User: Which surface of the target does this antibody Fv cover? The target is a heavy-metal-associated domain-containing protein from an unclassified Halobacillus.

Target sequence: MKEMTLKVKEITGPSDKDIITDNLAAVWGVRSTKVNAPLGEVTISYNEEAASRVDIEQAVKNAGFTLI

Starting Fv: VH: QVQLQESGPGLVKPSETLSLTCTVSGGSVISSNSDWGWIRQPPGKGLEWIGSILHSGRTYYNPSLKSRVTISVDTSKNQFSLKMNSMTAADTAVYYCARRVVNENRNVVPGSSGLKNYWGQGTLVTVSS VL: QSALTQPPSVSGAPGQRVAISCTGSSAYGDSLSGVHWYQQLPRTAPKLLIYGNKKRPSGVPDRFSGSQSGTSASLVITGLQPEDEADYFCQSKDVIQPILVFGTGTKVTVL

Folding the sequences together gives this model.
């Protein structure tokens, strides 16, 4: 298990947290997601043998967010 | 609208290999927003996930079945398939293929059809001599 | 295999509220994430009822609601109707082994 924190532009509404969390939860190997919307931080706990950083970043991009 | 239909034999002899195919219509089996799965349900019992295949070709299997299961995609026929070796009476079940939608986008209206899981109608497979 | 436990049955009269629990034990007791709920009417394929813990697909009545806290999730049916008599399954995943897991199933009976 590893943990990473992504910086994400403009997490502004309550639906935004849920969408980020749901898209990350669909990635095989993502264990948990914590969203700090004021800081624009998304912290992901994941199984590095089942999910790569690229997979995790793409899930956030697919949700309609920009990574910093 | 995506639709899924299972096809294959309804009767399999003990120790033989089950081969099922799921035909996808109204969408592409290689769509990057979907995973494709097989689930089974013994009569009167609960649902058991067998395995899934991603649009990338990567597969995940239920560990209790992994040694005898293979899931594959045939892009030319827009199908994905299940092979399960060494069938026994305990494998008698309704077999479902299913689509899992893996992406939402905050700029797309919630509840669109691209955000939903779809199941085929199921096919009963009986293992009997 | 039985990583998600549901009560075998619940019942209620028309118009009443019923709740179905879905309790997970991962290898490390983690919170449930991305819980889906399926309704299965007799002799039919399961139908997605709730996704992402609490979201309803288009066409699902708002008397169905989902919630999640810790290792537990809940499906609530308010204003219970005769057509709600069905089997209900939760689904989540186990991330230690990257697999999908269904709950044990709950039969809802409308009295």
């Amino acid at each position: 298990m590893k943990e990473m924190t992504l910086k994400v532009k403009e997490i502004t509404g309550p639906s935004d947290k849920d969408i980020i969390t749901d898209n990350l939860a669909a990635v095989w190997g993502v264990r948990s997601t914590k969203v700090n919307a004021p800081l624009g931080e998304v912290t992901i706990s994941y199984n590095e043998e089942a999910a790569s950083r690229v997979d995790i970043e793409q899930a956030v991009k697919n949700a309609g967010f920009t990574l910093i | 609208q995506v639709q899924l239909q299972e096809s294959g034999p309804g009767l399999v002899k003990p120790s033989e290999t089950l081969s099922l195919t799921c035909t996808v219509s109204g969408g592409s089996v290689i769509s990057s927003n979907s995973d494709w799965g097989w689930i089974r349900q013994p009569p009167g019992k609960g649902l058991e996930w067998i395995g899934s295949i991603l649009h990338s070709g990567r597969t995940y299997y239920n560990p209790s079945l992994k040694s005898r299961v293979t899931i594959s995609v045939d892009t030319s026929k827009n199908q994905f398939s299940l092979k399960m070796n060494s069938m026994t009476a305990a494998d008698t079940a309704v077999y479902y293929c299913a689509r899992r939608v893996v992406n939402e986008n905050r700029n797309v209206v919630p509840g669109s059809s691209g955000l939903k899981n779809y199941w085929g109608q199921g096919t009963l497979v009986t293992v009997s001599s | 295999q039985s990583a998600l436990t549901q009560p075998p049955s619940v019942s209620g009269a028309p118009g009443q509220r019923v709740a179905i629990s879905c309790t997970g034990s991962s290898a490390y007791g983690d919170s449930l994430s991305g819980v889906h709920w399926y309704q299965q009417l007799p002799r039919t394929a399961p139908k997605l009822l709730i996704y992402g813990n609490k979201k309803r697909p288009s066409g699902v009545p708002d008397r169905f609601s989902g919630s999640q806290s810790g290792t537990s999730a809940s499906l609530v049916i308010t204003g219970l109707q005769p057509e709600d008599e069905a089997d209900y399954f939760c689904q989540s995943k186990d991330v230690i082994q990257p697999i999908l897991v269904f709950g044990t199933g709950t039969k809802v009976t409308v009295l």

Expert: It covers the helix bearing Asp22 and Ala26, the following loop with Trp28, and patches around Ala50 and Ala63. The structures and binding changes here come from computational modelling, not measurement. Numbering is sequential along each chain; antibody residues carry HC (heavy chain) or LC (light chain), and unlabelled residues are the target's.

User: In CDR-H3, HC Glu104 sits near Asp22, its backbone hydrogen-bonding to Asn23. What happens to binding with HC E104Y?

Expert: Predicted binding improves, making this the parent sequence for further swaps. Tyrosine keeps the backbone bond and rests against Asp22 and Asn23, probably replacing charge repulsion with useful packing.

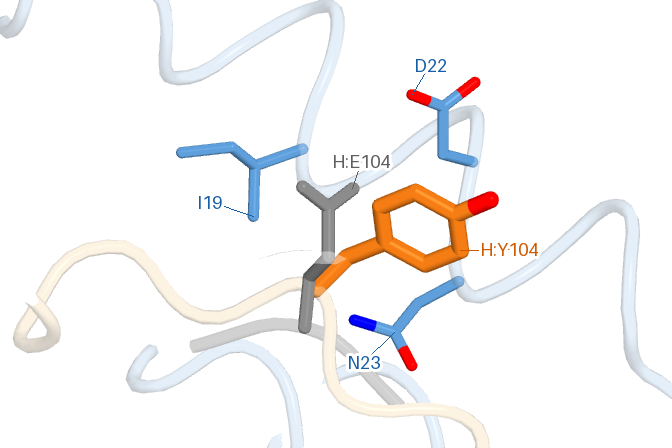
HC E104Y beside Ile19, Asp22 and Asn23, with the old side chain gray, the new orange and the target blue. Only one of the repeated predictions is pictured each time, with dashes for its possible hydrogen bonds; the discussion ignores those that don't recur across predictions.

User: In CDR-H2, HC Arg58 touches Ala50, bonds to Glu49's backbone and pairs with Asp55. Does HC R58I weaken or strengthen the grip?

Expert: It weakens the predicted grip. Isoleucine makes no lasting contact, apparently lacking the reach and charge for this acidic patch.

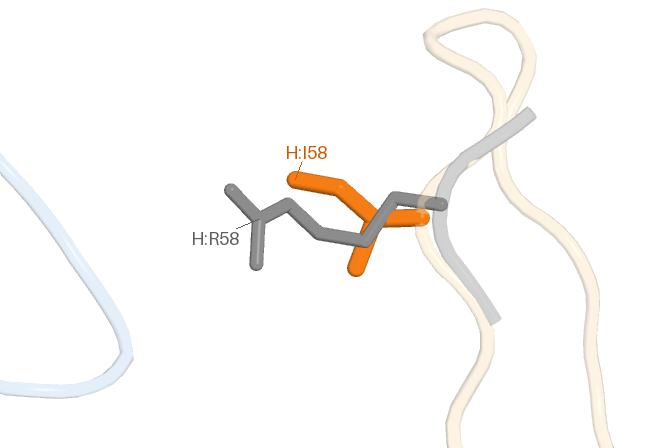
HC R58I, with the old binder overlaid on the new pose.

User: HC Asn33 in CDR-H1 grazes Asn62, and HC Tyr104 covers Asp22 and Asn23. Where does HC N33Y with HC Y104R land?

Expert: Below the parent sequence, in the predictions. The new tyrosine meets Asn62, and arginine forms salt bridges with Asp18 and Asp22. These may not repay losing the ring at HC 104, though either swap could be responsible.

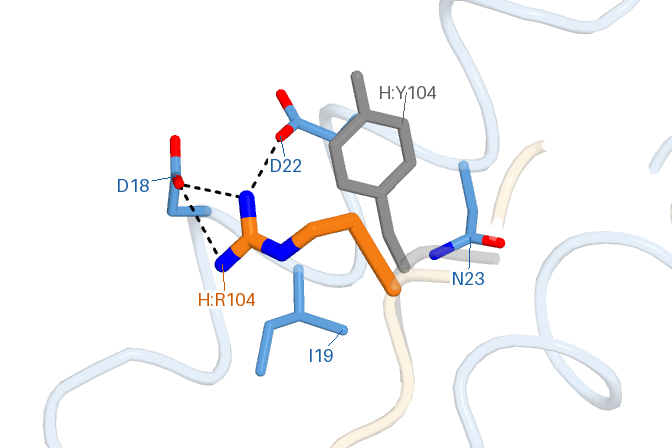
HC Y104R with Asp18, Ile19, Asp22 and Asn23.

User: HC Asn105 contacts Asn62 and Ala63. HC Arg106 pairs with Asp16, bonds to the Glu10 and Ala63 backbones, and lies against Gly64 and Phe65. Any penalty from HC N105L with HC R106L?

Expert: Yes, a large predicted penalty. The leucines only skim Ile19, Ala63 and Gly64, and their nonpolar side chains presumably cannot replace the polar network.

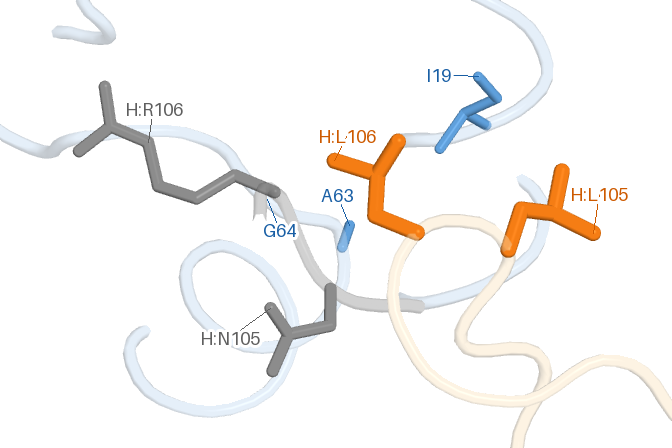
HC N105L and HC R106L near Ile19, Ala63 and Gly64, with the old binder overlaid on the new pose.

User: Would HC R106G alone, at that arginine facing Asp16, mature affinity?

Expert: No, predicted affinity erodes sharply. Glycine merely brushes Ile19 and the pose moves, suggesting that arginine anchors the loop.

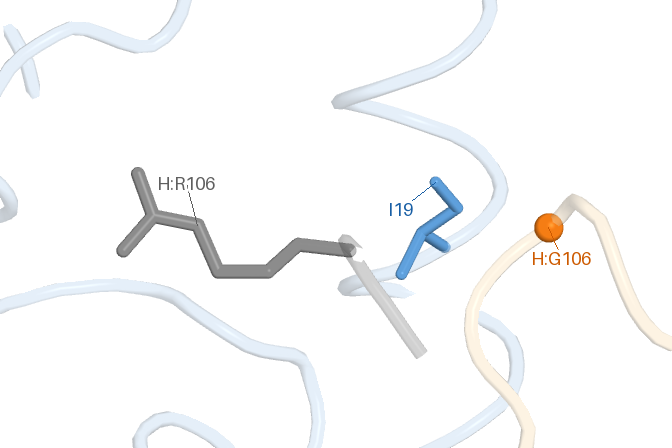
HC R106G near Ile19, with the old binder overlaid on the new pose.

User: HC Asp35 hydrogen-bonds to Trp28, while LC Asp30 in CDR-L1 grazes Arg31. What happens with HC D35V plus LC D30L?

Expert: Binding probably deteriorates. Valine loses Trp28, leucine still only grazes Arg31, and the binder repositions. The missing hydrogen bond is a plausible cause, though the swaps come together.

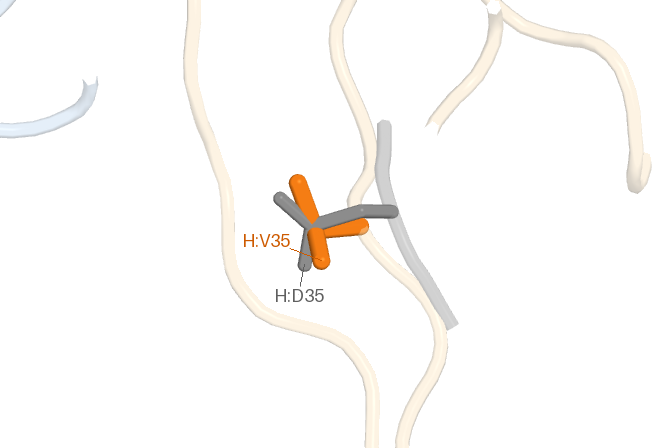
HC D35V, with the old binder overlaid on the new pose.

User: HC Tyr104 covers Asp22 and Asn23; HC Asn105 touches Ala63 and Asn62's backbone. Does HC Y104F with HC N105K weaken or strengthen the grip?

Expert: Neither; the predicted grip is essentially unchanged, and the parent sequence stays. Phenylalanine keeps tyrosine's contacts and lysine keeps the Asn62 bond, so the ring's hydroxyl seems dispensable.

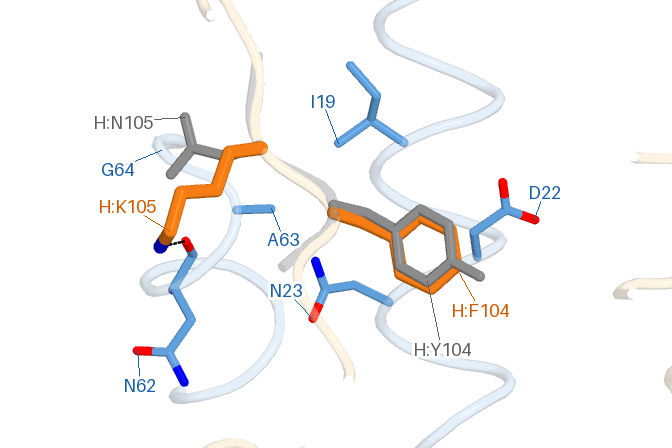
HC Y104F and HC N105K with Asp22, Asn23, Asn62 and Ala63.

User: HC Tyr60 touches Trp28 and Ala50, bonding to the latter's backbone; HC Arg100 bonds to Ala26's backbone. Where does HC Y60F with HC R100I land?

Expert: It is predicted below the parent sequence. Phenylalanine retains the packing without the hydrogen bond, while isoleucine loses the target altogether. Either loss could matter.

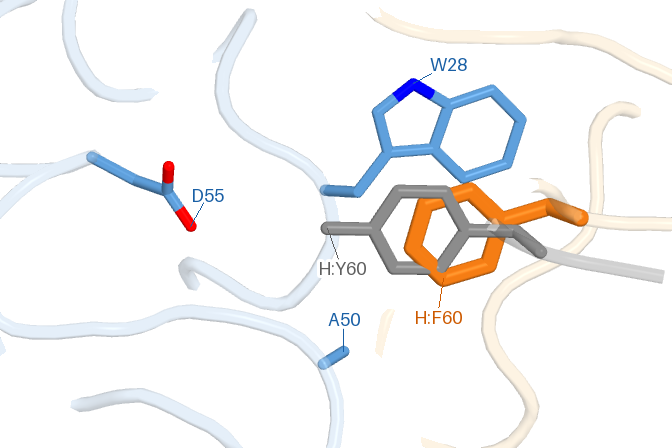
HC Y60F with Trp28, Ala50 and Asp55.

User: HC Asp35 holds Trp28, and HC Arg106 reaches Asp16. Any penalty from HC D35F with HC R106H?

Expert: Yes, a severe predicted penalty. The modelled complex is too uncertain to read contacts from, though disturbing both polar anchors is a likely explanation.

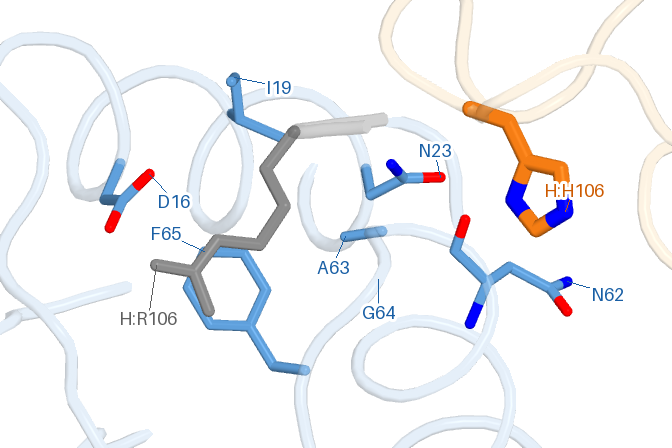
HC R106H overlaid on the parent sequence's pose, near Asp16, Ala63 and Phe65.

User: In CDR-L3, LC Leu100 leans against Trp28. Would LC L100I mature affinity?

Expert: No, predicted affinity stays flat, and the swap is not kept. Isoleucine also meets Trp28, so either hydrophobic shape seems adequate.

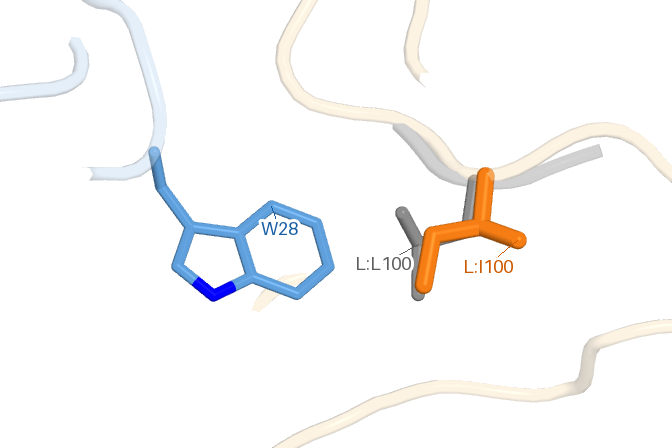
LC L100I beside Trp28.

User: HC Leu54 grazes Trp28, and HC Tyr104 covers Asp22 and Asn23. What happens with HC L54Y plus HC Y104K?

Expert: Binding probably deteriorates. The new tyrosine contacts Trp28 and lysine pairs with Asp18 and Asp22, but HC Arg100 loses Ala26. As with arginine, charge may substitute poorly for the ring at HC 104, though neither case isolates it.

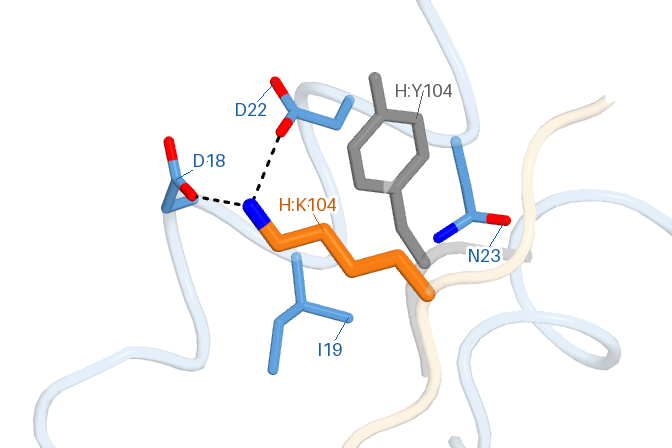
HC Y104K with Asp18, Ile19, Asp22 and Asn23.

User: HC Arg100 bonds to Ala26, and HC Asn107 skims Gly64. Does HC R100Q with HC N107D weaken or strengthen the grip?

Expert: It weakens the modelled grip. Aspartate still skims Gly64, but glutamine loses Ala26, as isoleucine does. Arginine's reach may matter, as may adding negative charge near an acidic target.

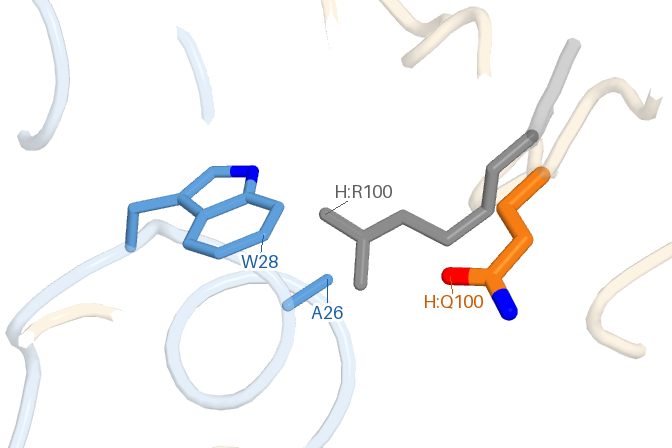
HC R100Q near Ala26 and Trp28.

User: Where does HC D35N land, given the aspartate's hydrogen bond to Trp28?

Expert: Below the parent sequence, as predicted. Asparagine hardly reaches Trp28, and HC Arg100's bond to Ala26 also disappears. Since the sizes are similar, the charged carboxylate is probably the better partner for the indole NH.

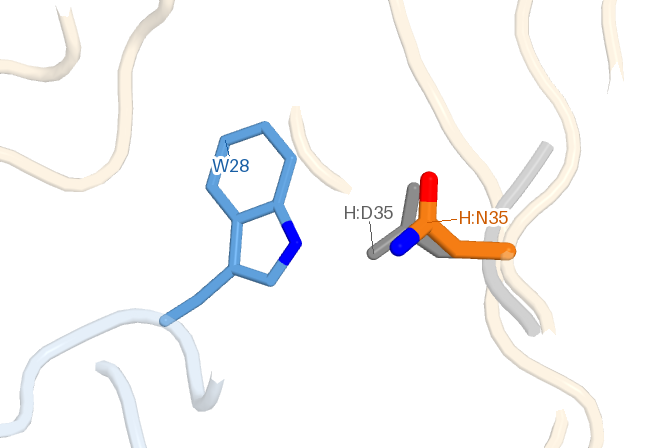
HC D35N beside Trp28.

User: HC Ser32 touches Gln58 and hydrogen-bonds to Asn62. Any penalty from HC S32Y?

Expert: None is predicted, and no bonus either, so serine stays. Tyrosine lies against Asn62, perhaps offsetting the lost bonds.

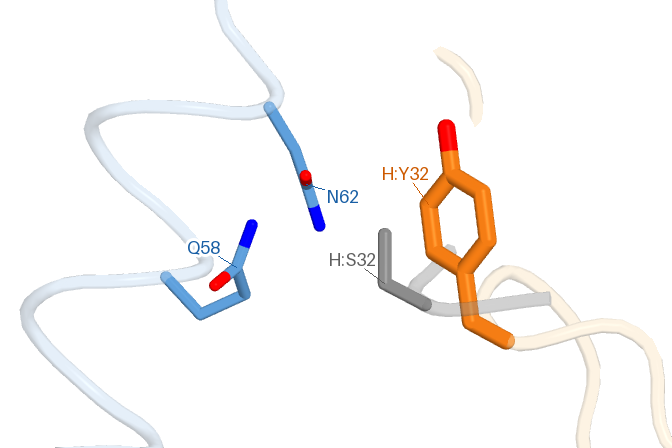
HC S32Y with Gln58 and Asn62.

User: Neither HC Ser56 nor LC Gly34 makes lasting target contact. Would HC S56G with LC G34R mature affinity?

Expert: Yes, predicted affinity rises, and both enter the parent sequence. HC Gly56 stays clear of the target, while LC Arg34 forms a salt bridge with Asp22. That bridge is the likelier explanation, although its effect is not isolated.

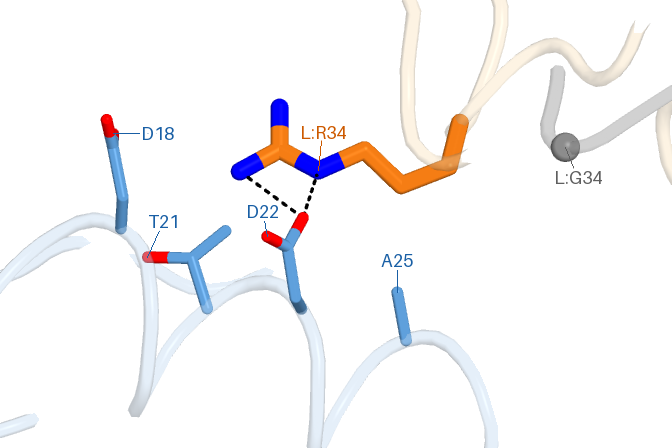
LC G34R with Asp18, Thr21, Asp22 and Ala25.

User: HC Tyr104 covers Asp22 and Asn23, and LC Leu100 meets Trp28. What happens with HC Y104M plus LC L100I?

Expert: Binding probably deteriorates. Both keep their partners, so the contacts offer no explanation. Because LC L100I alone looks neutral on the earlier parent sequence, suspicion falls on replacing the ring with flexible methionine.

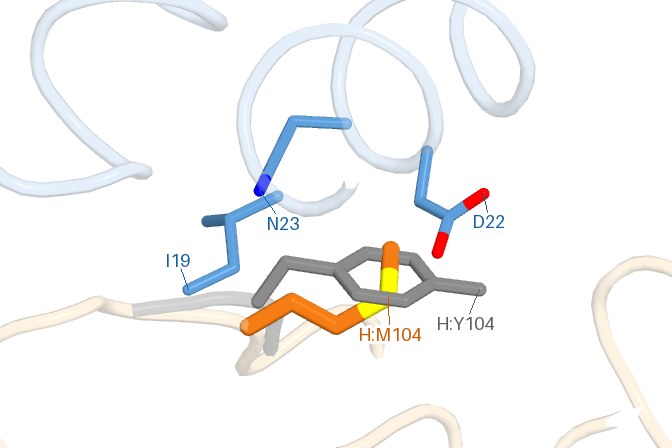
HC Y104M with Ile19, Asp22 and Asn23.

User: LC Gly52 in CDR-L2 has no lasting target contact. Does LC G52I weaken or strengthen the grip?

Expert: It greatly weakens the predicted grip. Isoleucine gains no partner, and contacts elsewhere reshuffle without clearly explaining the drop. A branched side chain may crowd neighbouring loops or strain a backbone suited to glycine.

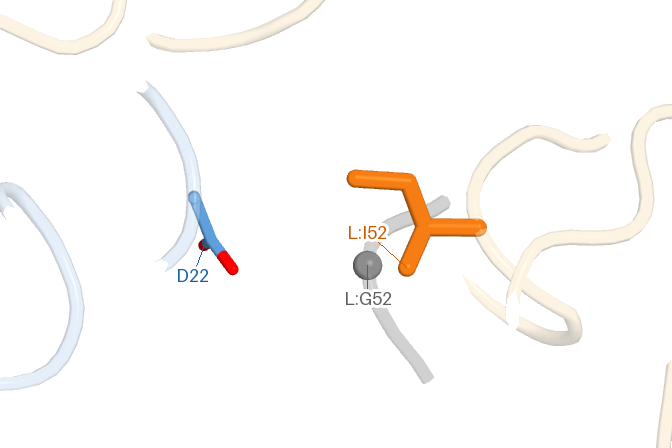
LC G52I near Asp22.

User: HC Tyr60 touches Trp28 and hydrogen-bonds to Ala50, which LC Pro98 also touches. Where does HC Y60F with LC P98I land?

Expert: Above the parent sequence in the predictions, so both are kept. Phenylalanine again retains its packing without the hydrogen bond. Isoleucine spreads across Asn47, Glu49 and Ala50, and LC Val95 gains Gly29 and Asn47. Broader CDR-L3 contact plausibly explains the gain, though neither swap appears alone.

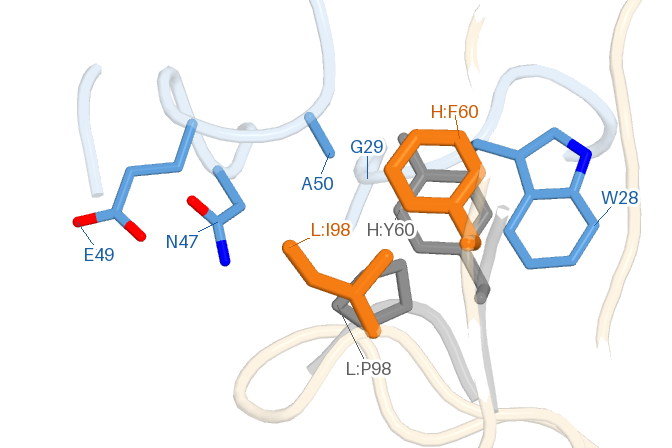
LC P98I and HC Y60F with Trp28, Gly29, Asn47, Glu49 and Ala50.

User: Which design comes out best, and what does this target want?

Expert: That last variant, combining HC E104Y, HC S56G, HC Y60F, LC G34R and LC P98I. It has a confidently modelled interface and is predicted to bind far better than the start.

Final Fv: VH: QVQLQESGPGLVKPSETLSLTCTVSGGSVISSNSDWGWIRQPPGKGLEWIGSILHGGRTFYNPSLKSRVTISVDTSKNQFSLKMNSMTAADTAVYYCARRVVNYNRNVVPGSSGLKNYWGQGTLVTVSS VL: QSALTQPPSVSGAPGQRVAISCTGSSAYGDSLSRVHWYQQLPRTAPKLLIYGNKKRPSGVPDRFSGSQSGTSASLVITGLQPEDEADYFCQSKDVIQIILVFGTGTKVTVL

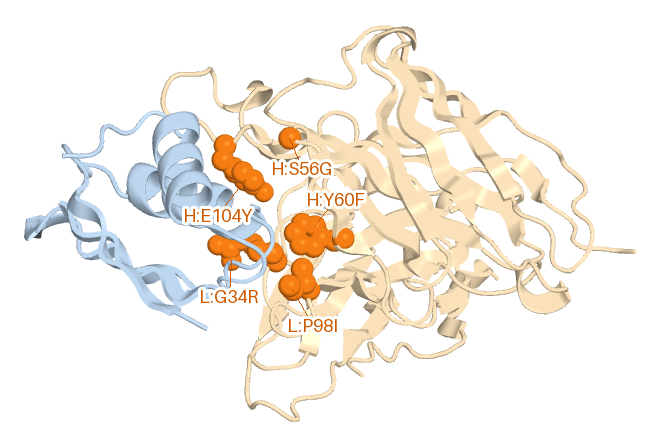
The final complex, with the target pale blue, the binder pale orange and changed side chains as orange spheres.

The predictions favor surrounding Trp28 with hydrophobic side chains, including an aromatic at HC 60 and leucine or isoleucine at LC 100, while HC Asp35 supplies a hydrogen bond. They favor arginine at HC 106 for Asp16 and the nearby backbone, at HC 58 for the Ala50 loop, and probably at HC 100 for Ala26. Asp22 appears best served by an aromatic ring at HC 104, with positive charge coming from LC Arg34 and LC Lys55. Isoleucine at LC 98 seems to suit the Asn47 to Ala50 loop.

They disfavor removing those polar anchors, above all HC Arg106, placing a charged or flexible side chain at HC 104, and adding bulk at LC Gly52, even though that glycine makes no lasting contact with the target.